Designing a nanobody against a cysteine-rich CPCC domain protein

The target is a cysteine-rich CPCC domain-containing protein from Pseudomonadota, possibly a single domain of it: MLYTCPCCGHFSFGDPPGSYEICEICCWEDDHLQLCFPDARGGANAVSLIEAQVNFVQWGACERRLRSKVRPSTIDDVKDERWFPLWQKRVELPDDKAPLTGEEACYWLRTPA

The starting binder is a nanobody (VHH): EVQLVESGGGLVQAGGSLRLSCAASGFTFSEYFMGWYRQAPGKQRVVVASIFSERLILYANSVKGRFTISRDNAKNTVYLQMNSLKPEDTAVYYCAREDLYKVYGVLSWGQGTQVTVSS

Structure prediction before any mutation:
Amino acid sequence: MLYTCPCCGHFSFGDPPGSYEICEICCWEDDHLQLCFPDARGGANAVSLIEAQVNFVQWGACERRLRSKVRPSTIDDVKDERWFPLWQKRVELPDDKAPLTGEEACYWLRTPA
Amino acid sequence: EVQLVESGGGLVQAGGSLRLSCAASGFTFSEYFMGWYRQAPGKQRVVVASIFSERLILYANSVKGRFTISRDNAKNTVYLQMNSLKPEDTAVYYCAREDLYKVYGVLSWGQGTQVTVSS
């Protein structure tokens, strides 16, 4: 079972959120705290998740400097149809000290259609 | 000082078209998402469309296919072309400078321009 990279939306990860896997397509590292708090910088990724999503559209990588470490998506890379970038619609963000876990960490699964 | 000045609003018959413009100054225009928001009487201000570049455009579902957002970075201007207007589009339309680094951050608002669509 593959899991969605929150930066590029492809099914790139072999483990649930928080695996610290690095997406081959965009180079986002799966830092569960930056998923739960998508404007937080300075985690496993220097940029925040929202910034990384914009960077991916602009340069094909979560950070401009990482462009040489990624590959373009191909027809064999499956994008999660449920995923959307954070600028596209309003999502609920956690407001307590305890980050969400599992599927609840995935804002695209928590957000009403 | 950041300024966002909307123009192009007015009264139009249903099915008609209007083009809104927003002249921006006081910041590096090309570095920001720009958006159009609207507020109907008695309702909350909601996003209509946002643009960063040709590849980074979003629309509210209610306006997809009818409205087109565009920008001209050489003129520091963002536009909203509104076609097939409906009475439900009646609102004050606001130009916004959005914060790239914050989910749902608006840094600056224009004063708004009234759009009224009569049946």
């Amino acid at each position: 079972m593959l899991y969605t990279c929150p930066c590029c939306g492809h099914f790139s990860f072999g483990d649930p959120p928080g695996s610290y896997e690095i997406c081959e397509i965009c180079c986002w590292e799966d830092d569960h705290l930056q998923l739960c708090f998508p404007d937080a910088r300075g985690g496993a990724n220097a940029v925040s998740l929202i910034e990384a999503q914009v960077n991916f559209v602009q340069w094909g990588a979560c950070e401009r400097r990482l462009r040489s470490k990624v590959r373009p998506s191909t027809i064999d890379d499956v994008k999660d149809e449920r995923w959307f970038p954070l600028w596209q619609k309003r999502v609920e963000l956690p407001d307590d000290k305890a980050p969400l876990t599992g599927e609840e960490a995935c804002y695209w699964l928590r957000t009403p259609a | 000082e950041v300024q966002l000045v909307e123009s192009g609003g007015g009264l139009v018959q249903a099915g008609g078209s209007l083009r809104l413009s927003c002249a921006a100054s006081g910041f590096t225009f090309s570095e920001y998402f720009m958006g159009w928001y609207r507020q109907a009487p008695g309702k909350q201000r909601v996003v209509v469309a946002s643009i960063f570049s040709e590849r980074l455009i979003l629309y509210a579902n209610s306006v997809k296919g009818r409205f087109t957002i565009s920008r001209d970075n050489a003129k520091n201007t963002v536009y909203l072309q509104m076609n097939s207007l409906k009475p439900e589009d009646t609102a004050v339309y606001y130009c916004a400078r959005e914060d790239l680094y914050k989910v749902y951050g608006v840094l600056s608002w224009g004063q708004g321009t009234q759009v009224t669509v009569s049946s």

The site on the target comprises helical residues Ile50, Glu51, Val54, Val57, Gln58, Leu86, Trp87 and Gln88, and loop residues Pro38, Asp39 and Lys89 through Leu93. Numbering runs sequentially along each chain, without an antibody scheme. Every structure here is computed, and every effect comes from comparing modelled interfaces, not from measurement.

Each candidate makes substitutions in the binding loops (CDRs) of the template, the best nanobody so far. The first template is the starting design, which has no reliable modelled position on the target.

1. Q: What does arginine 55 to asparagine, at a CDR2 position with no established contacts, do to predicted affinity?
A: It leaves it about unchanged, and the template stays. Trading a long, charged side chain for a short, neutral one does not settle the binder's position.

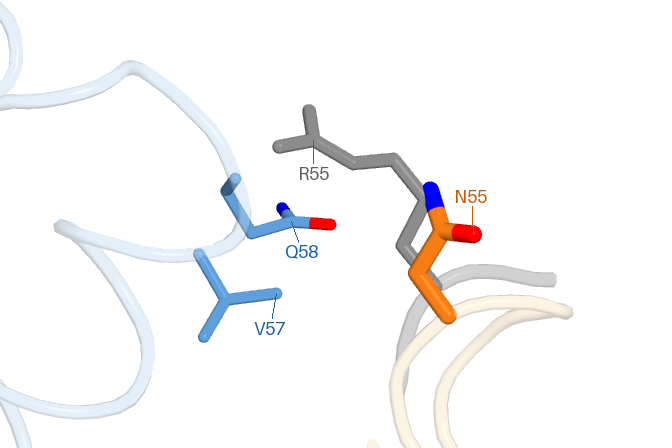
Arginine 55 to asparagine, with the old side chain gray, the new one orange, and target Val57 and Gln58 blue. Each close-up shows one of several predicted models, with close polar atoms joined by dashes; the discussion ignores those that don't recur across predictions.

2. Q: What is the net effect of leucine 56 to tyrosine with leucine 58 to phenylalanine, both in CDR2 and without known partners?
A: A net loss in predicted binding. Aromatic rings offer more surface for packing, yet no dependable pose emerges to explain the result.

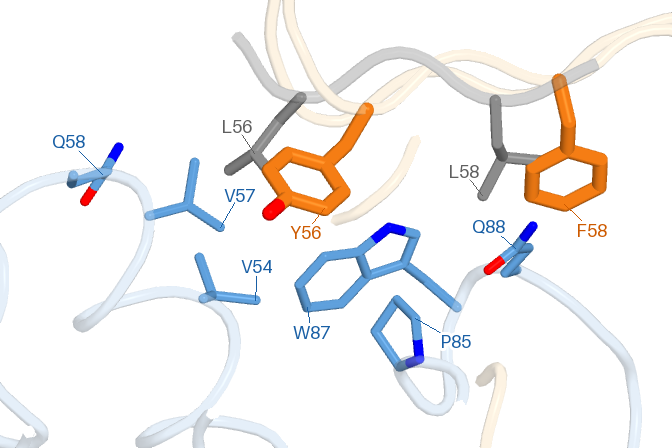
Leucine 56 to tyrosine and leucine 58 to phenylalanine, with target Val54, Val57, Trp87 and Gln88.

3. Q: Consider serine 53 to arginine in CDR2 and tyrosine 104 to leucine in CDR3, neither with defined contacts. Do they raise, lower or preserve predicted binding?
A: They lower it. The candidate gains a charge and loses a ring, but its placement stays uncertain and neither change can be singled out.

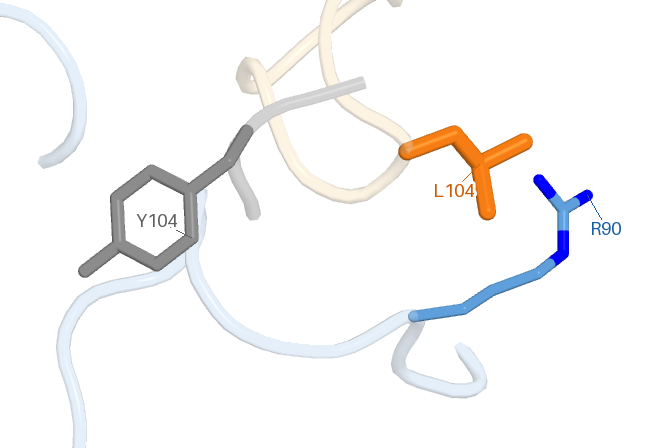
Tyrosine 104 to leucine with target Arg90, the old binder laid onto the new pose.

4. Q: On the same unplaced template, is leucine 56 to serine with CDR3 tyrosine 101 to asparagine worth pursuing?
A: No, it is predicted to bind worse. Both substitutions give up hydrophobic surface, which may matter, though there are no trustworthy contacts to check.

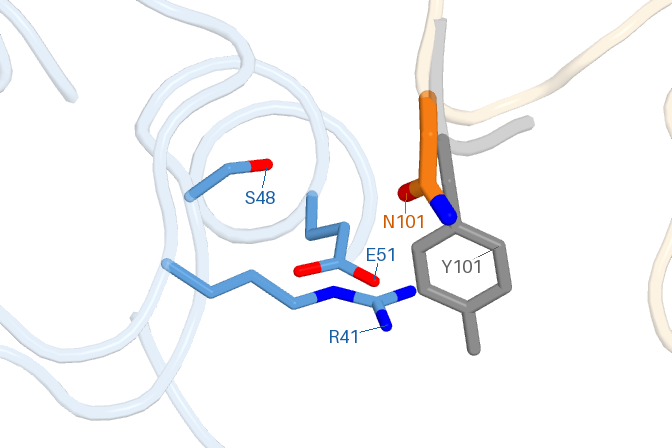
Tyrosine 101 to asparagine, with target Arg41, Ser48 and Glu51.

5. Q: What do leucine 58 to aspartate and CDR3 glutamate 98 to serine, again without known partners, do to predicted affinity?
A: They lower it. In effect a negative charge moves from CDR3 to CDR2, but the pose remains unresolved, and so does the cause.

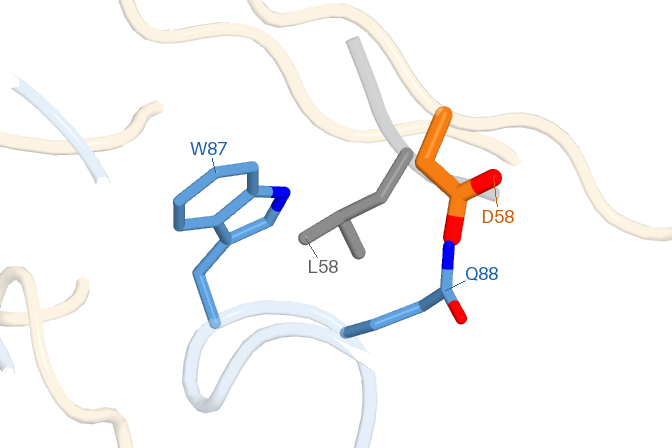
Leucine 58 to aspartate, with target Trp87 and Gln88.

6. Q: What is the net effect of leucine 56 to proline and tyrosine 104 to phenylalanine, where the old contacts are likewise undefined?
A: A net loss in predicted binding, still without a convincing pose. Proline restricts the backbone and phenylalanine lacks tyrosine's hydroxyl, and either could contribute.

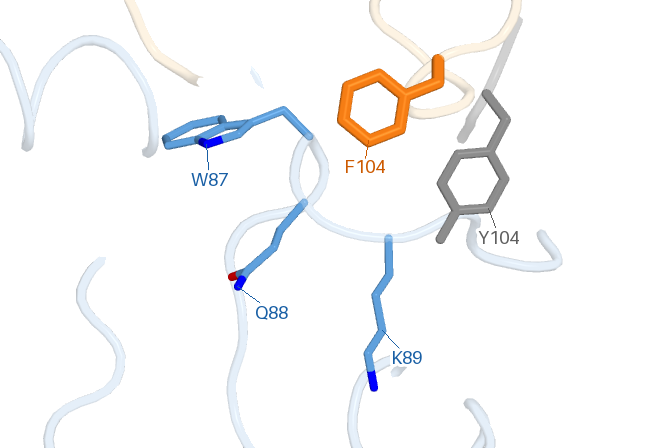
Tyrosine 104 to phenylalanine with target Trp87, Gln88 and Lys89, the old binder laid onto the new pose.

7. Q: Consider arginine 55 to leucine with leucine 56 to isoleucine, CDR2 neighbours with no assigned contacts. Do they raise, lower or preserve predicted binding?
A: They raise it, and this candidate becomes the template. The binder now takes a defined position, with Leu55 against target Val57 and Ile56 nestled among target Val54, Val57, Gln58 and Trp87. Aliphatic side chains plausibly suit this largely hydrophobic helical patch, although the two contributions cannot be separated.

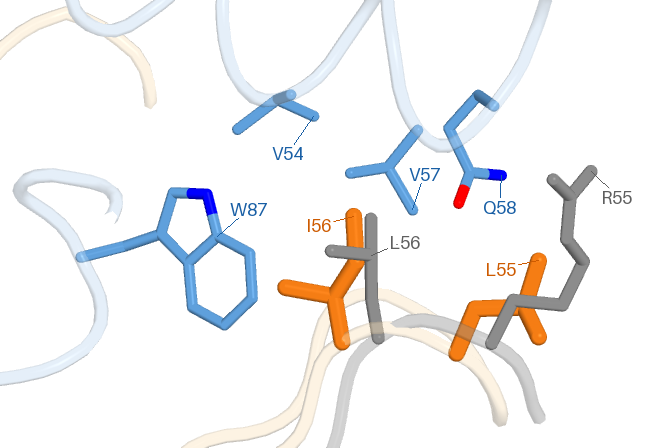
Arginine 55 to leucine and leucine 56 to isoleucine, with target Val54, Val57, Gln58 and Trp87.

8. Q: Binder Leu58 rests against target Gln88. Is leucine 58 to tyrosine worth pursuing?
A: Yes, it is predicted to bind better and is carried forward. Tyr58 keeps target Gln88 and also reaches Arg90. The longer aromatic side chain probably gives that arginine a useful surface to lie against. This apparently outweighs two losses at target Gln58, a hydrogen bond from binder Ser53 and packing from Ile56.

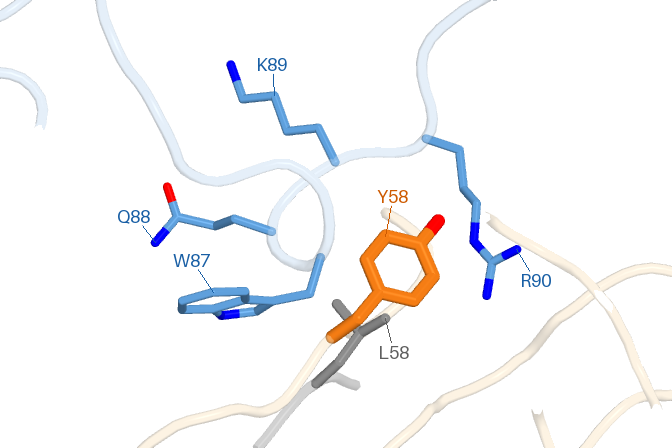
Leucine 58 to tyrosine, with target Trp87, Gln88, Lys89 and Arg90.

9. Q: Binder Phe33, in CDR1, touches target Val54 and Trp87, while binder Leu55 touches target Val57. What is the net effect of phenylalanine 33 to leucine with leucine 55 to arginine?
A: A net gain in predicted binding, making this the template. The pose shifts: Leu33 meets target Lys89, and Arg55 hydrogen-bonds to the backbone of target Gln58. In CDR3, Glu98 gains packing and Asp99 a backbone hydrogen bond with target Lys89, and Leu100 reaches target Trp87. Binder Phe52 leaves target Val54 and Gln58, and binder Ile56 also leaves that valine. Closer engagement of CDR3 likely explains the gain, but neither substitution can take sole credit.

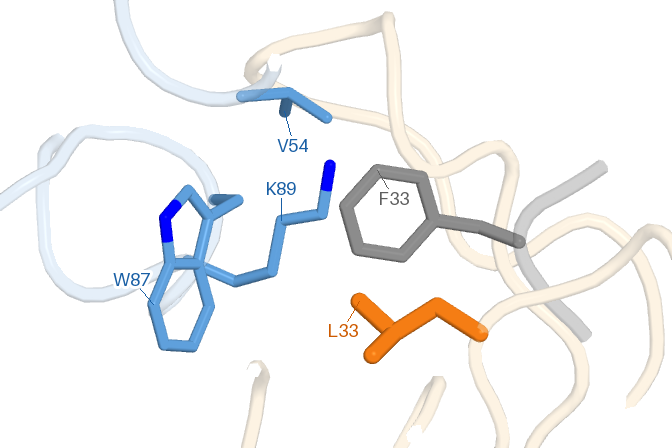
Phenylalanine 33 to leucine, with target Val54, Trp87 and Lys89.

10. Q: Binder Glu98 lies against target Lys89. What does glutamate 98 to lysine do to predicted affinity?
A: It lowers it sharply. Lys98 finds no stable partner, binder Leu33 and Asp99 lose their hold on target Lys89, and binder Leu100 leaves target Trp87. Reversing the charge beside a lysine probably turns attraction into repulsion.

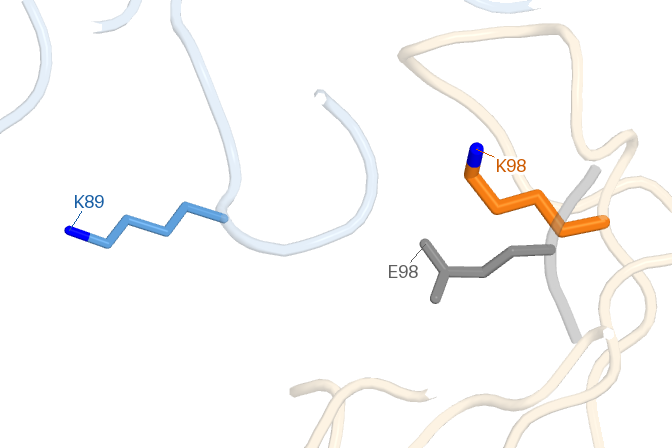
Glutamate 98 to lysine, with target Lys89.

11. Q: In this template, Tyr58 contacts target Gln88 and Arg90, hydrogen-bonding to the latter, and Glu98 contacts target Lys89. Consider tyrosine 58 to aspartate with glutamate 98 to glycine. Do they raise, lower or preserve predicted binding?
A: They lower it greatly. Asp58 keeps only target Gln88, despite a charge that could attract the arginine, and Gly98 makes no lasting contact. Binder Leu100 loses its backbone hydrogen bond to target Lys89, while binder Arg55 gains a bond to the backbone of target Val57. Both replacements may simply be too short to hold the target loop.

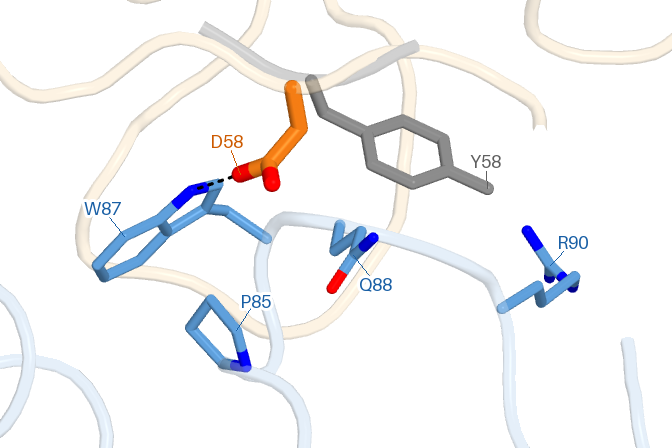
Tyrosine 58 to aspartate, with target Pro85, Trp87, Gln88 and Arg90.

12. Q: Binder Leu100 sits against target Val54 and Trp87, with a backbone hydrogen bond to Lys89. Binder Tyr101 covers target Glu51 and Val54. Is leucine 100 to valine with tyrosine 101 to histidine worth pursuing?
A: No, it is predicted to bind far worse. Val100 retains only target Val54, and His101 only target Glu51. Packing elsewhere against target Lys89 and Arg90 also falls away, despite new CDR2 contacts with target Val57 and Gln58. The smaller pair seems unable to bridge the site.

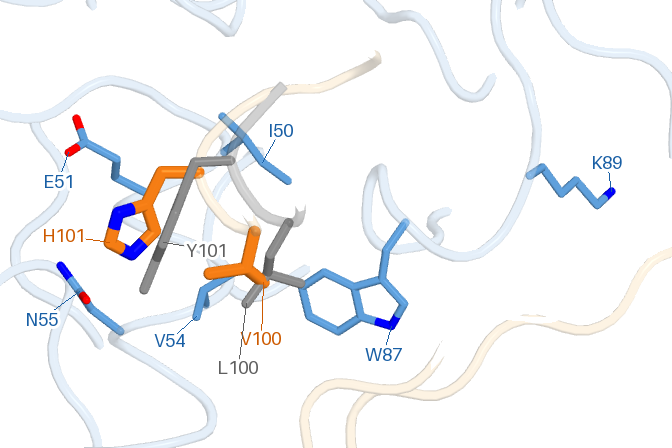
Leucine 100 to valine and tyrosine 101 to histidine, with target Glu51, Val54, Trp87 and Lys89.

13. Q: Binder Leu33 touches target Lys89. What does leucine 33 to tyrosine do to predicted affinity?
A: It lowers it steeply. Tyr33 takes up target Val54 and Trp87, as phenylalanine does in earlier templates. Binder Val47 and Phe52 gain contacts, but the CDR3 contacts acquired in candidate 9 disappear. An aromatic ring here probably competes with binder Leu100 for target Trp87, whereas leucine leaves room.

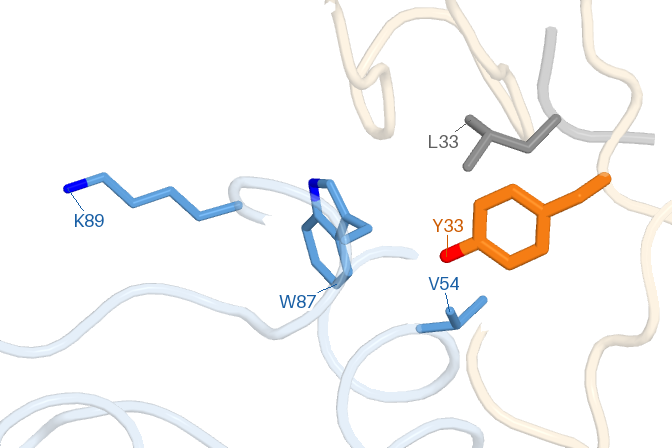
Leucine 33 to tyrosine, with target Val54, Trp87 and Lys89.

14. Q: Binder Leu33 meets target Lys89, and binder Tyr101 meets target Glu51 and Val54. What is the net effect of leucine 33 to tyrosine with tyrosine 101 to methionine?
A: A large net loss in predicted binding. Tyr33 again occupies target Val54 and Trp87, and the same CDR3 contacts vanish. Met101 keeps target Glu51 but exchanges Val54 for Arg41. Since Tyr33 alone causes a large loss, methionine's own effect is unclear.

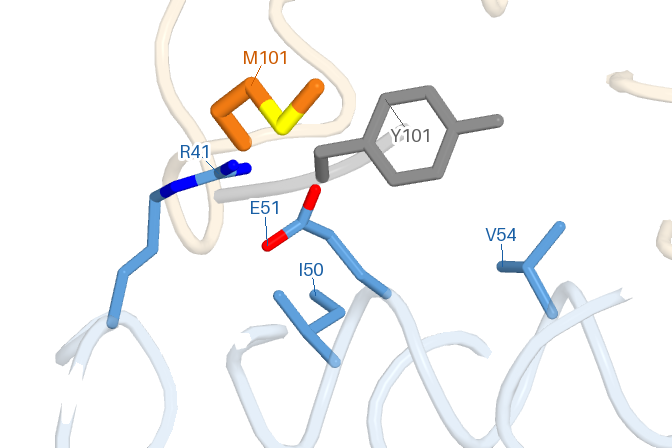
Tyrosine 101 to methionine, with target Arg41, Ile50, Glu51 and Val54.

15. Q: Binder Ile56 leans on target Val57 and Trp87, and Lys102 in CDR3 makes a backbone hydrogen bond to target Lys89. Consider isoleucine 56 to alanine with lysine 102 to alanine. Do they raise, lower or preserve predicted binding?
A: They lower it severely, and the binder can no longer be placed reliably. Alanine can still form backbone bonds, so lost hydrophobic bulk at 56 is a plausible cause, but a role for the lysine side chain cannot be excluded.

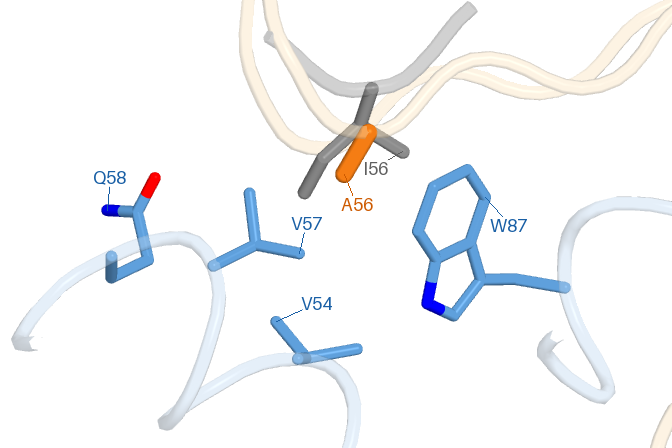
Isoleucine 56 to alanine, with target Val54, Val57, Gln58 and Trp87.

16. Q: With binder Ile56 on target Val57 and Trp87, and binder Glu98 on target Lys89, is isoleucine 56 to phenylalanine plus glutamate 98 to glutamine worth pursuing?
A: No, it is predicted to bind worse. Phe56 adds target Val54 and Gln58, and binder Val103 adds target Ile50, but Gln98 only grazes target Arg90. Binder Leu33 and Asp99 lose their links to target Lys89, and binder Tyr58 its packing with target Arg90. The missing charge or the bulkier ring may loosen the grip on this loop.

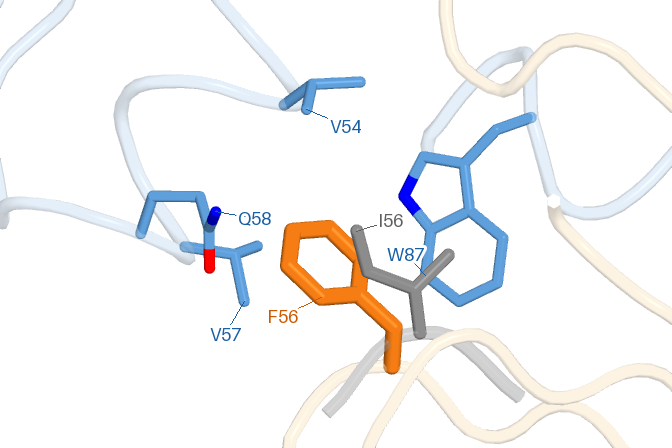
Isoleucine 56 to phenylalanine, with target Val54, Val57, Gln58 and Trp87.

17. Q: Binder Tyr101 spans target Glu51 and Val54. What does tyrosine 101 to threonine do to predicted affinity?
A: It lowers it greatly. Thr101 touches target Arg41 and Glu51 but misses Val54. Binder Leu33, Glu98 and Asp99 all lose contacts with target Lys89, and gains by binder Val47 and Phe52 do not compensate. The large ring probably helps seat CDR3 as a whole.

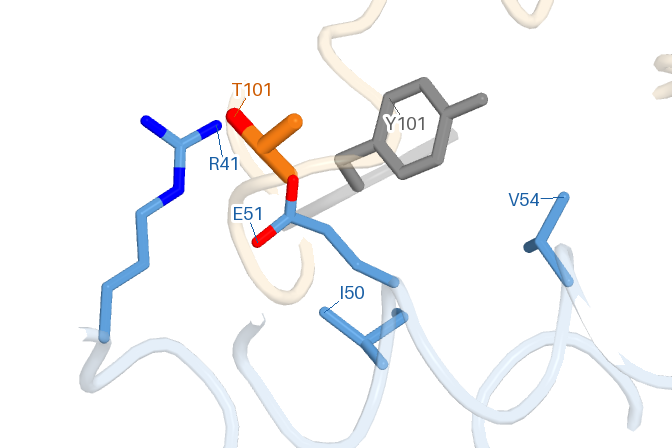
Tyrosine 101 to threonine, with target Arg41, Ile50, Glu51 and Val54.

18. Q: Binder Ile57, in CDR2, just brushes target Trp87, while binder Tyr101 rests on target Glu51 and Val54. What is the net effect of isoleucine 57 to leucine with tyrosine 101 to histidine?
A: A large net loss in predicted binding, with no credible pose left to inspect. This fits a preference for tyrosine at 101, though the substitution at 57 may contribute.

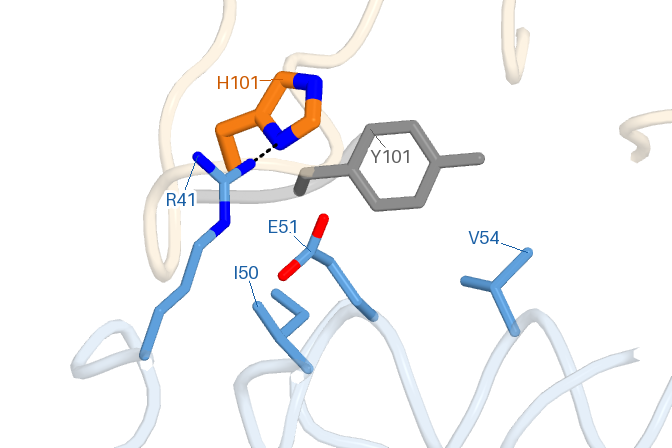
Tyrosine 101 to histidine, with target Arg41, Ile50, Glu51 and Val54.

The best design overall is candidate 9: EVQLVESGGGLVQAGGSLRLSCAASGFTFSEYLMGWYRQAPGKQRVVVASIFSERIIYYANSVKGRFTISRDNAKNTVYLQMNSLKPEDTAVYYCAREDLYKVYGVLSWGQGTQVTVSS

It carries phenylalanine 33 to leucine, leucine 56 to isoleucine and leucine 58 to tyrosine, with position 55 back at its original arginine. It is predicted to bind far better than the start, with moderate confidence in the modelled interface.

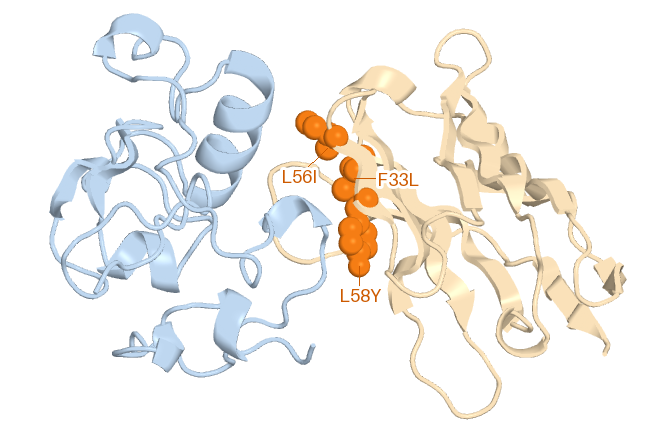
The final complex, with the target pale blue, the binder pale orange, and side chains that differ from the start as orange spheres.

The predictions favor a binder that covers the target's hydrophobic patch of Val54, Val57 and Trp87 while holding its loop at Lys89 and Arg90. In CDR2, they favor a medium-sized aliphatic residue, isoleucine, at 56 for the patch, and tyrosine at 58 to reach target Arg90. Binder Arg55 adds a hydrogen bond, though its separate value is untested. In CDR1, leucine at 33 appears to leave room for CDR3.

CDR3 carries much of the modelled interface, with acidic Glu98 beside target Lys89, hydrophobic Leu100 on the patch, and aromatic Tyr101 across target Glu51 and Val54. Binder Asp99, Leu100 and Lys102 make backbone hydrogen bonds to target Lys89. Binder Val103 meets target Pro38, Asp39, Leu86 and Leu93, and binder Tyr104 meets target Val91 and Leu93, though neither position is varied alone.

The clearest things to avoid in the binder are tyrosine at 33, lysine at 98 and threonine at 101. Shrinking 56, 58 or 100 also looks unfavorable, on the evidence of paired substitutions. Once the template holds target Lys89, new contacts elsewhere repeatedly fail to make up the predicted cost of loosening that hold.